Q: The target is an HPr domain-containing protein from Lachnospiraceae, possibly just one domain of it: MKKLEYVIQKEEGLHMKEAVEFVDMTEEFRSEIEVEKKEVRMVSGKSLLGIISLIARKGDRLYVTVQGEDEEEAAEAIQKFFIEKL

The starting design is a 91-residue minibinder: SRRERRERDDRIEALVEEFEEIAERFLARGGDEELLEELIDILYRIVDELGEEDEDLEYLIEEFADDPVGFVELMLDRVRGVRERIRRRRQ

Predicted complex (target, then binder):
């Protein structure tokens, strides 16, 4: 099991473009991925509707849990995505 | 199957177009309860075709209960993104 957290830096937050790119990436992995906006909402990291329902904005803290046979690769990709796009 | 996936994607694109047409009228009027009900029905159909859970849509509807114009604007952006994602996968 891998756990990540990230505070969104992008001024406009998590828009539809980023949500689509995120889900396109996470769907490549076999691991289960859960994304939580701190104390507000937890969704599947592979659900486009779930991700957009977070309404994640600059300053929001996201917690991610990754569990599966490819969890290390998935966690690394997610962290890279956050740093580069959010 | 490929045929079933393509037919599903075609249905989703048609639903997005219908959503866009009604949303434009809704926004031009500054809101409209009957149009909002139609828009929400279309969103449930899109969610069903996507195989997504209704819970996330229901959350958004409740979160924007006092701002239906903001809700429709948000969802208009989202359904356009769904269509764009479908088109990218076809190519």
């Amino acid at each position: 099991m891998k756990k990540l957290e990230y505070v969104i830096q992008k001024e406009e937050g998590l828009h539809m473009k980023e949500a689509v790119e995120f889900v396109d990436m996470t769907e490549e992995f076999r691991s289960e991925i859960e994304v939580e906006k701190k104390e507000v909402r937890m969704v599947s990291g592979k659900s486009l509707l779930g991700i957009i329902s977070l309404i994640a904005r600059k300053g929001d803290r996201l917690y991610v849990t990754v569990q599966g046979e490819d969890e290390e690769e998935a966690a690394e990709a997610i962290q890279k995505f956050f740093i580069e796009k959010l | 199957s490929r045929r079933e996936r393509r037919e599903r994607d075609d249905r989703i694109e048609a639903l997005v177009e219908e959503f866009e047409e009604i949303a434009e009228r809704f926004l031009a009027r500054g809101g409209d309860e009957e149009l909002l009900e139609e828009l929400i029905d279309i969103l449930y159909r899109i969610v069903d075709e996507l195989g997504e859970e209704d819970e996330d849509l229901e959350y958004l509807i409740e979160e924007f209960a006092d701002d239906p114009v903001g809700f429709v604007e948000l969802m208009l952006d989202r359904v356009r993104g769904v269509r764009e994602r479908i088109r990218r996968r076809r190519q």

Where do they meet?

A: The target offers a hydrophobic patch of Met16, Val20, Leu48, Leu49, Ile52 and Ile55, along with polar Ser47, basic Arg41 and acidic Asp24 and Glu27. The binder engages these mainly through helices 3 and 4 and the loop before helix 3. All structures here are modelled, and the effects on binding are predicted from them, not measured.

Q: Each mutant is built on the best so far, the working design, and compared with it. How does p.Glu52Gln/p.Arg89Lys fare?

A: It ranks worse. The binder's loop residue Glu52 hydrogen-bonds to target Ser47 and the Leu48 backbone, while Arg89 in helix 4 only grazes target Glu27. The mutant cannot be placed reliably, so neither edit can be singled out.

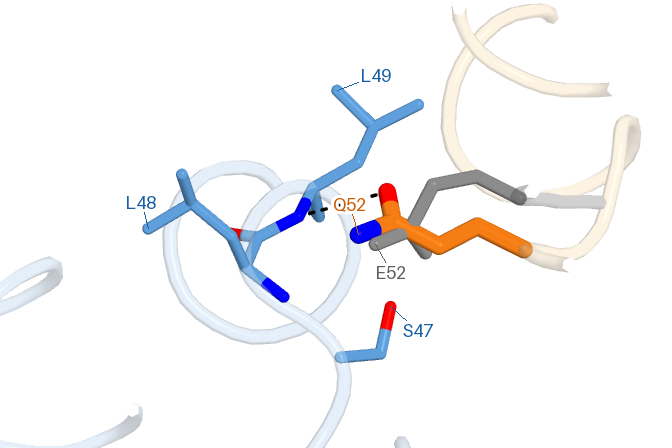
The p.Glu52Gln edit beside target Ser47, Leu48 and Leu49, with the old side chain gray, the new one orange and target residues blue. The close-ups each come from a single predicted structure, whose polar contacts are dashed; the discussion ignores those that don't recur across predictions.

Q: What about p.Glu55Ser/p.Asp77Ile/p.Arg85Lys?

A: This ranks better and becomes the working design. In helix 4, Ile77 rests against target Met16, which aspartate hardly reached, plausibly a better hydrophobic match. Lys85 keeps the salt bridge to target Glu27 but gives up Asp24 and Val20, and position 55 in helix 3 stays peripheral. Packing shifts elsewhere too, with binder Leu74 gaining target Ile52 and binder Val47 leaving target Leu49, so no single edit earns the credit.

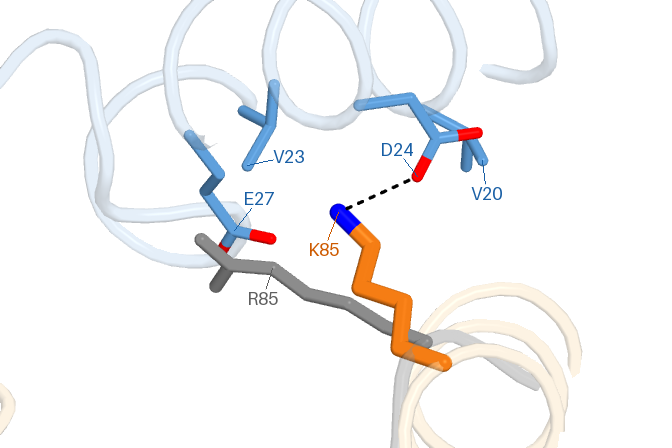
The p.Arg85Lys edit near target Val20, Asp24 and Glu27, with the old binder laid onto the new pose.

Q: And p.Phe19Tyr/p.Glu52Leu/p.Ser55Asp?

A: The combination is predicted to be very damaging, and no dependable pose emerges. Leucine cannot reproduce the side-chain hydrogen bonds from binder Glu52 to target Ser47 and the Leu49 backbone. That is a plausible cause, since binder Phe19, in helix 1, and Ser55 have little or no target contact.

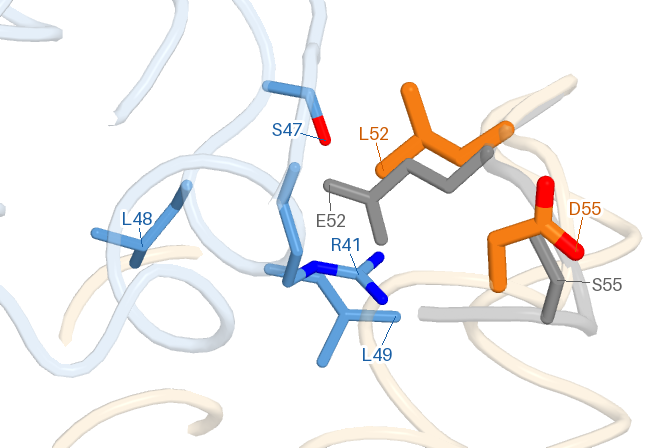
The p.Glu52Leu/p.Ser55Asp edits on the earlier pose, near target Arg41, Ser47 and Leu49.

Q: How does p.Tyr59Leu/p.Ile77Trp/p.Lys85Gln compare?

A: It ranks far worse. Three contacts are at stake: Tyr59 in helix 3 with target Arg41, binder Ile77 with target Met16, and binder Lys85 with target Glu27. Neutral glutamine cannot keep that last salt bridge, but without a reliable pose the cause remains open.

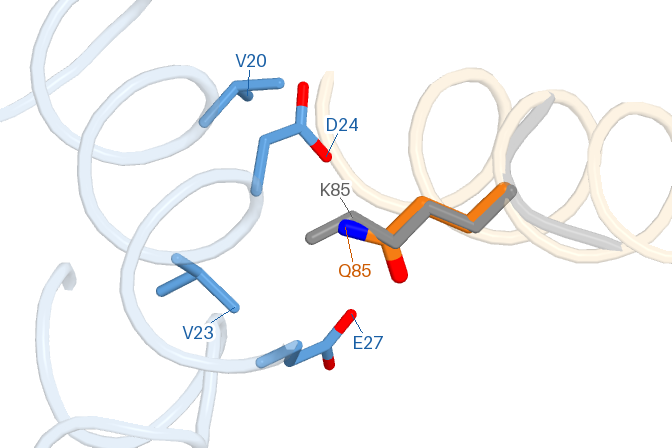
The p.Lys85Gln edit on the earlier pose, facing target Val20, Asp24 and Glu27.

Q: What does p.Tyr59Ile do alone?

A: This single edit is predicted to be severely damaging, leaving the binder's placement uncertain. Tyrosine's flat ring presumably suits target Arg41, since aromatic rings can stack against arginine's charged group. A branched aliphatic side chain cannot offer that, which would also fit the preceding leucine mutant.

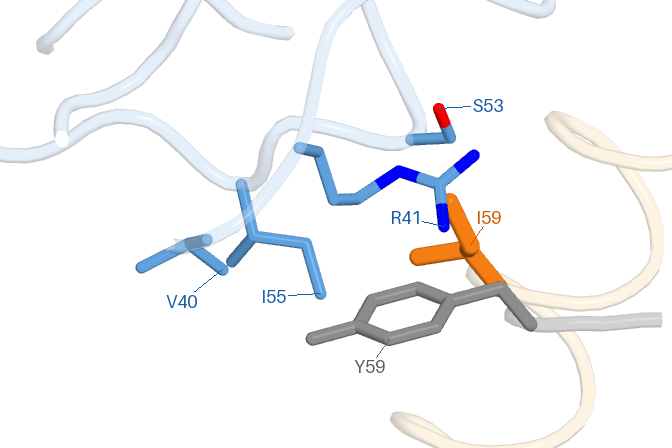
The p.Tyr59Ile edit on the earlier pose, with target Val40, Arg41, Ser53 and Ile55.

Q: What happens with p.Glu53Leu/p.Leu74Gln?

A: The mutant ranks far worse and has no trustworthy pose. Leu74 in helix 4 lies against target Met16 and Ile52, where a polar amide is probably a poor substitute. The binder's loop residue Glu53 merely brushes target Leu49, though its replacement could also contribute.

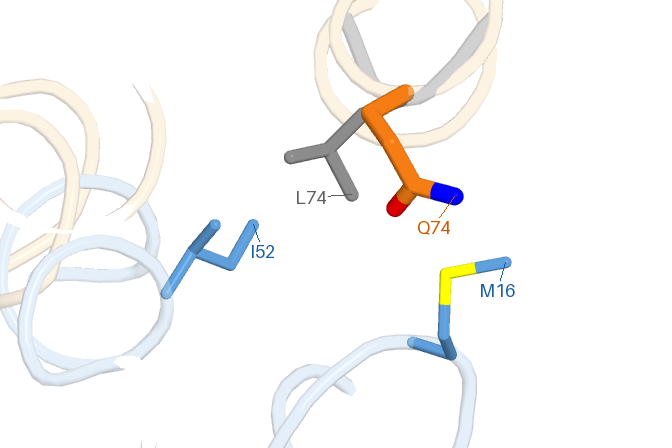
The p.Leu74Gln edit on the earlier pose, beside target Met16 and Ile52.

Q: And p.Glu53Leu/p.Tyr59Arg/p.Leu74Phe?

A: It also ranks far worse, with no settled placement. Binder Arg59 would put a positive charge beside target Arg41, and binder Phe74 may be too bulky for leucine's spot. Both are inferences, and the p.Glu53Leu edit shared with the previous mutant remains a suspect.

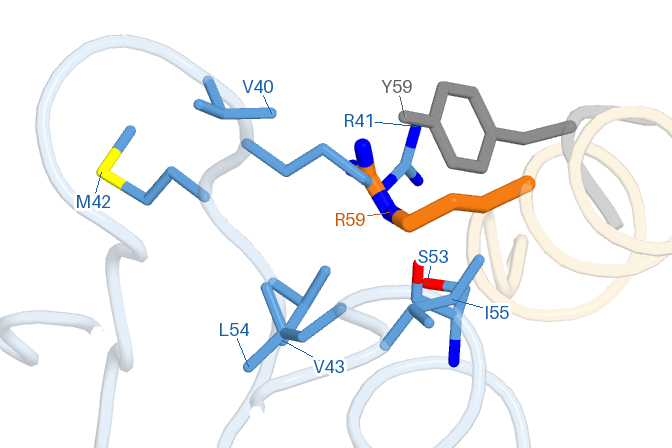
The p.Tyr59Arg edit on the earlier pose, near target Arg41, Val43 and Ile55.

Q: Where does p.Glu52Gln/p.Asp56Gln/p.Lys85Arg land?

A: These edits are predicted to be strongly damaging. Asp56 in helix 3 forms a salt bridge with target Arg41 and sits against Leu49, Gly50 and Ser53. Glutamine is longer and uncharged, so it may spoil both roles, but the mutant's pose is unresolved and that edit is not isolated.

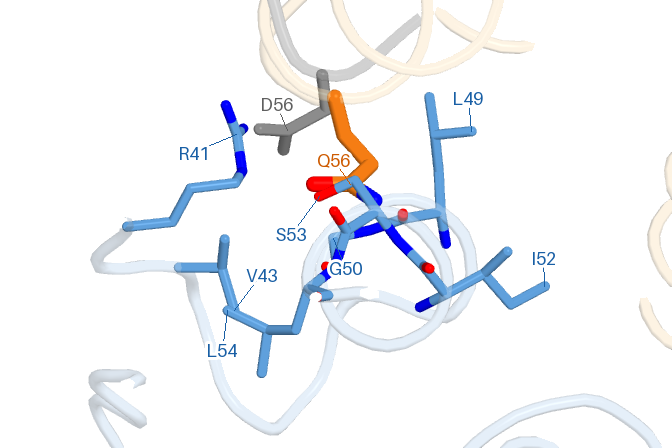
The p.Asp56Gln edit on the earlier pose, among target Arg41, Leu49, Gly50 and Ser53.

Q: What about p.Arg78Phe?

A: It ranks far better and is carried forward. Both side chains reach from helix 4 to target Leu48, Leu49 and Ile52. The partners are unchanged, but phenylalanine covers them without bringing a charge onto a hydrophobic surface, which likely explains the gain. It comes even though binder Glu52 and Glu63 lose their packing against target Leu49 and Ile55, respectively.

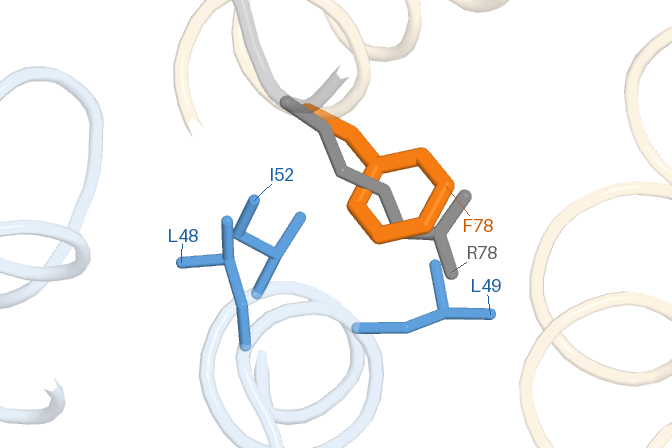
The p.Arg78Phe edit with target Leu48, Leu49 and Ile52.

Q: How does p.Asp54Leu/p.Lys85Arg do?

A: The pair is predicted to be tolerated, ranking about level, and is not kept. Binder Arg85 adds target Val20 and a salt bridge to Asp24 while retaining Glu27, and position 54 in helix 3 has no consistent contact either way. The extra contacts bring no clear benefit.

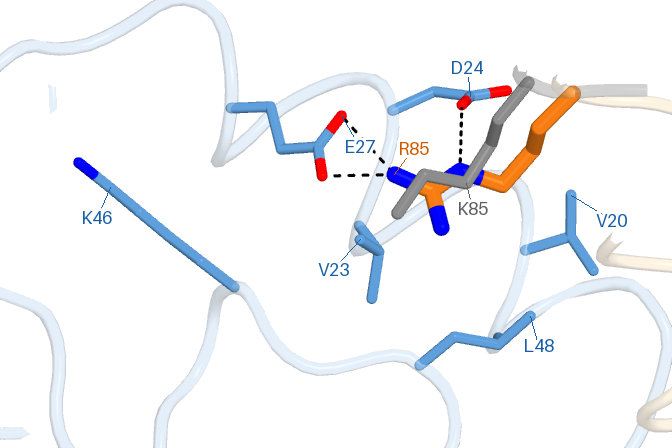
The p.Lys85Arg edit near target Val20, Asp24 and Glu27.

Q: And p.Glu52Gln/p.Ile77Asp/p.Lys85Arg?

A: This set is predicted to be advantageous, giving a new working design. Binder Gln52 hydrogen-bonds to the target's Leu49 backbone in place of Ser47, and binder Asp77 still touches target Met16. Arg85 bridges to target Asp24 and Glu27 while lying along Val20 and Val23. Gln52 and Arg85 have both appeared in rejected mutants, so their value seems to depend on the surrounding sequence.

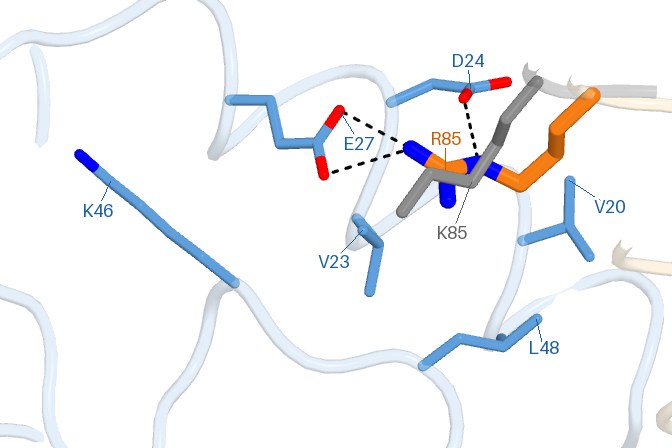
The p.Lys85Arg edit with target Val20, Val23, Asp24 and Glu27.

Q: What comes of p.Gln52Lys/p.Leu60Ser?

A: The ranking is essentially unchanged, so the working design stays. Leu60 in helix 3 leans on target Ser53 and Ile55, whereas serine only skims Leu49 and Ser53. Binder Lys52 trades the backbone hydrogen bond for a salt bridge with target Glu27, and binder Asp56 gains a hydrogen bond to target Ser47. Gains in this rearranged interface may offset the losses.

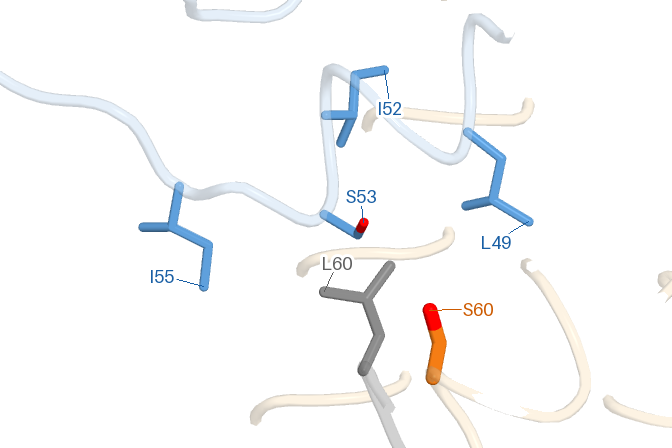
The p.Leu60Ser edit beside target Leu49, Ile52, Ser53 and Ile55.

Q: What does p.Arg89Lys do by itself?

A: It is predicted to be neutral and is not adopted. Lysine forms a salt bridge with target Glu27 where arginine had no stable contact. Binder Arg85 already pairs with that acid, so another partner may add little.

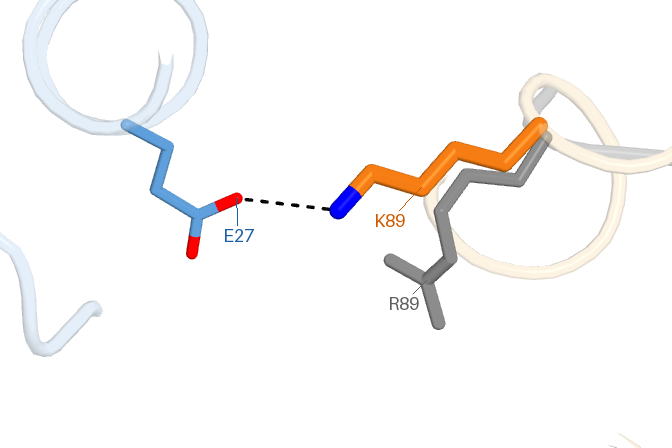
The p.Arg89Lys edit near target Glu27.

Q: How about p.Leu60Val/p.Arg88Ser?

A: That mutant ranks far worse. The shorter Val60 keeps target Ser53 but loses Ile55, and Ser88 in helix 4 drops arginine's salt bridge to target Asp24. Either loss could matter. Serine was tolerated at binder position 60 alongside Lys52, so shortening that side chain is not a sufficient explanation.

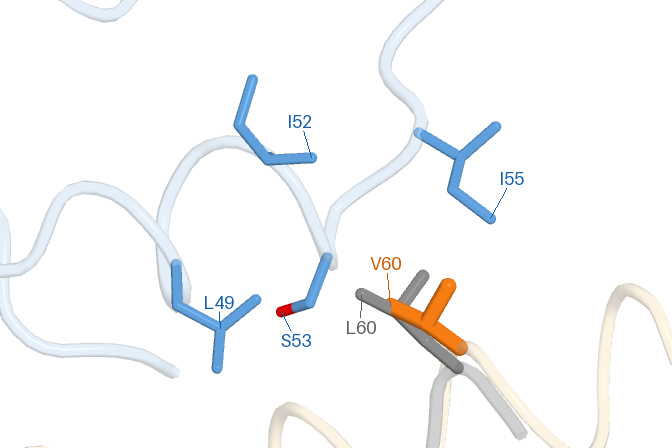
The p.Leu60Val edit with target Leu49, Ile52, Ser53 and Ile55.

Q: And p.Glu63Arg?

A: The charge reversal is predicted to be tolerated, with no real gain, and is left out. Either side chain extends from helix 3 onto target Ile55, suggesting that this contact depends little on charge. Arginine does approach the like-charged target Arg57, while binder Gln52 picks up a hydrogen bond to target Ser47.

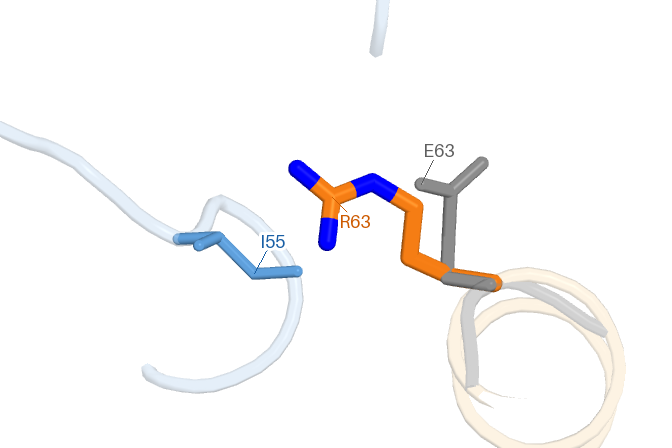
The p.Glu63Arg edit beside target Ile55.

Q: How does p.Ile22Val/p.Gly81Ala compare?

A: It ranks better, and both edits are kept. Gly81 in helix 4 scarcely reaches target Val20 and Leu48, while alanine's methyl group meets Met16. Alanine also favors a helix more than glycine does. Both effects could help, although position 22 in helix 1, which has no consistent target contact, may contribute through the binder's fold.

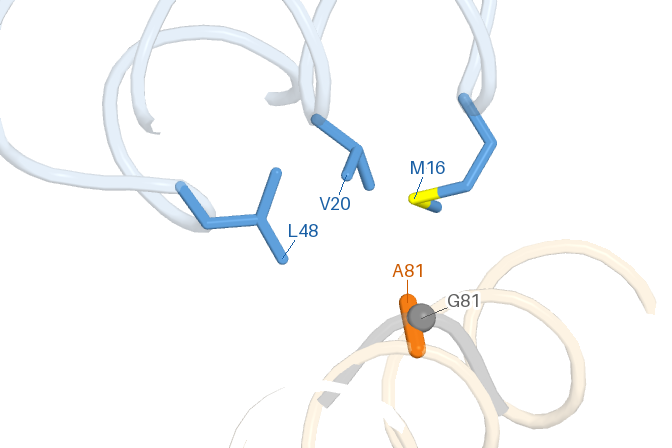
The p.Gly81Ala edit near target Met16, Val20 and Leu48.

Q: What about p.Tyr59Asp/p.Glu63Trp/p.Arg88Ser?

A: Together they are predicted to be highly damaging. Despite its complementary charge, binder Asp59 fails to engage target Arg41. Binder Trp63 contacts that arginine instead of target Ile55, and binder Asp56 loses its salt bridge to it. Ser88 again forfeits target Asp24, and the binder's Gln52 loses its backbone partner, so the damage probably has several sources.

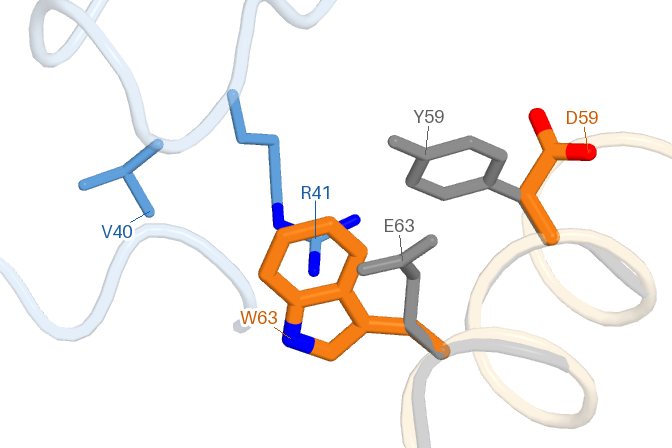
The p.Tyr59Asp/p.Glu63Trp edits near target Val40 and Arg41, with the old binder laid onto the new pose.

Q: Which design is best overall?

A: The one carrying p.Ile22Val/p.Glu52Gln/p.Glu55Ser/p.Arg78Phe/p.Gly81Ala, with positions 77 and 85 back at their starting residues. It ranks far better than the start, and its interface is predicted with confidence. Its sequence is: SRRERRERDDRIEALVEEFEEVAERFLARGGDEELLEELIDILYRIVDELGQEDSDLEYLIEEFADDPVGFVELMLDFVRAVRERIRRRRQ

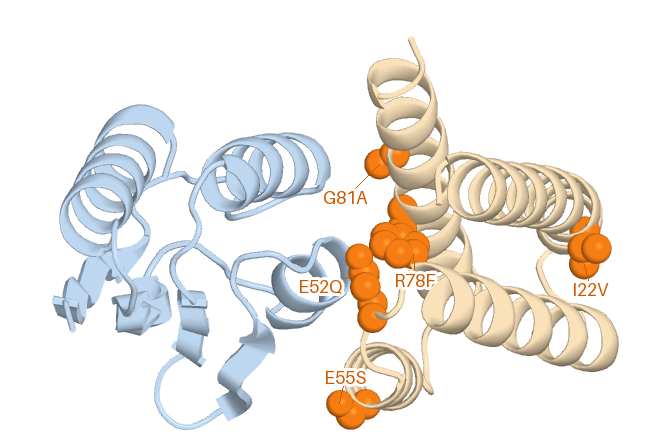
The whole complex, with the target pale blue, the binder pale orange and side chains that differ from the start as orange spheres.

Q: What does this target want from a binder?

A: The predictions favor hydrophobic cover for target Leu48, Leu49 and Ile52, most clearly from binder Phe78, and an aromatic ring at binder position 59 against target Arg41. Single edits support both.

Combined edits suggest the rest, less firmly. The binder does well with acidic Asp56 facing target Arg41, basic residues at 85 and 88 facing target Asp24 and Glu27, leucines at 60 and 74, and a small Ala81 against target Met16. Binder position 52 accepts several polar side chains depending on context, and position 63 tolerates either charge.

The predictions argue against a charge at binder position 78 or losing the ring at 59, and more tentatively against leucine at 52 or 53 and neutralizing Asp56 or Arg88. They favor matching each side chain to the surface it covers over simply adding salt bridges.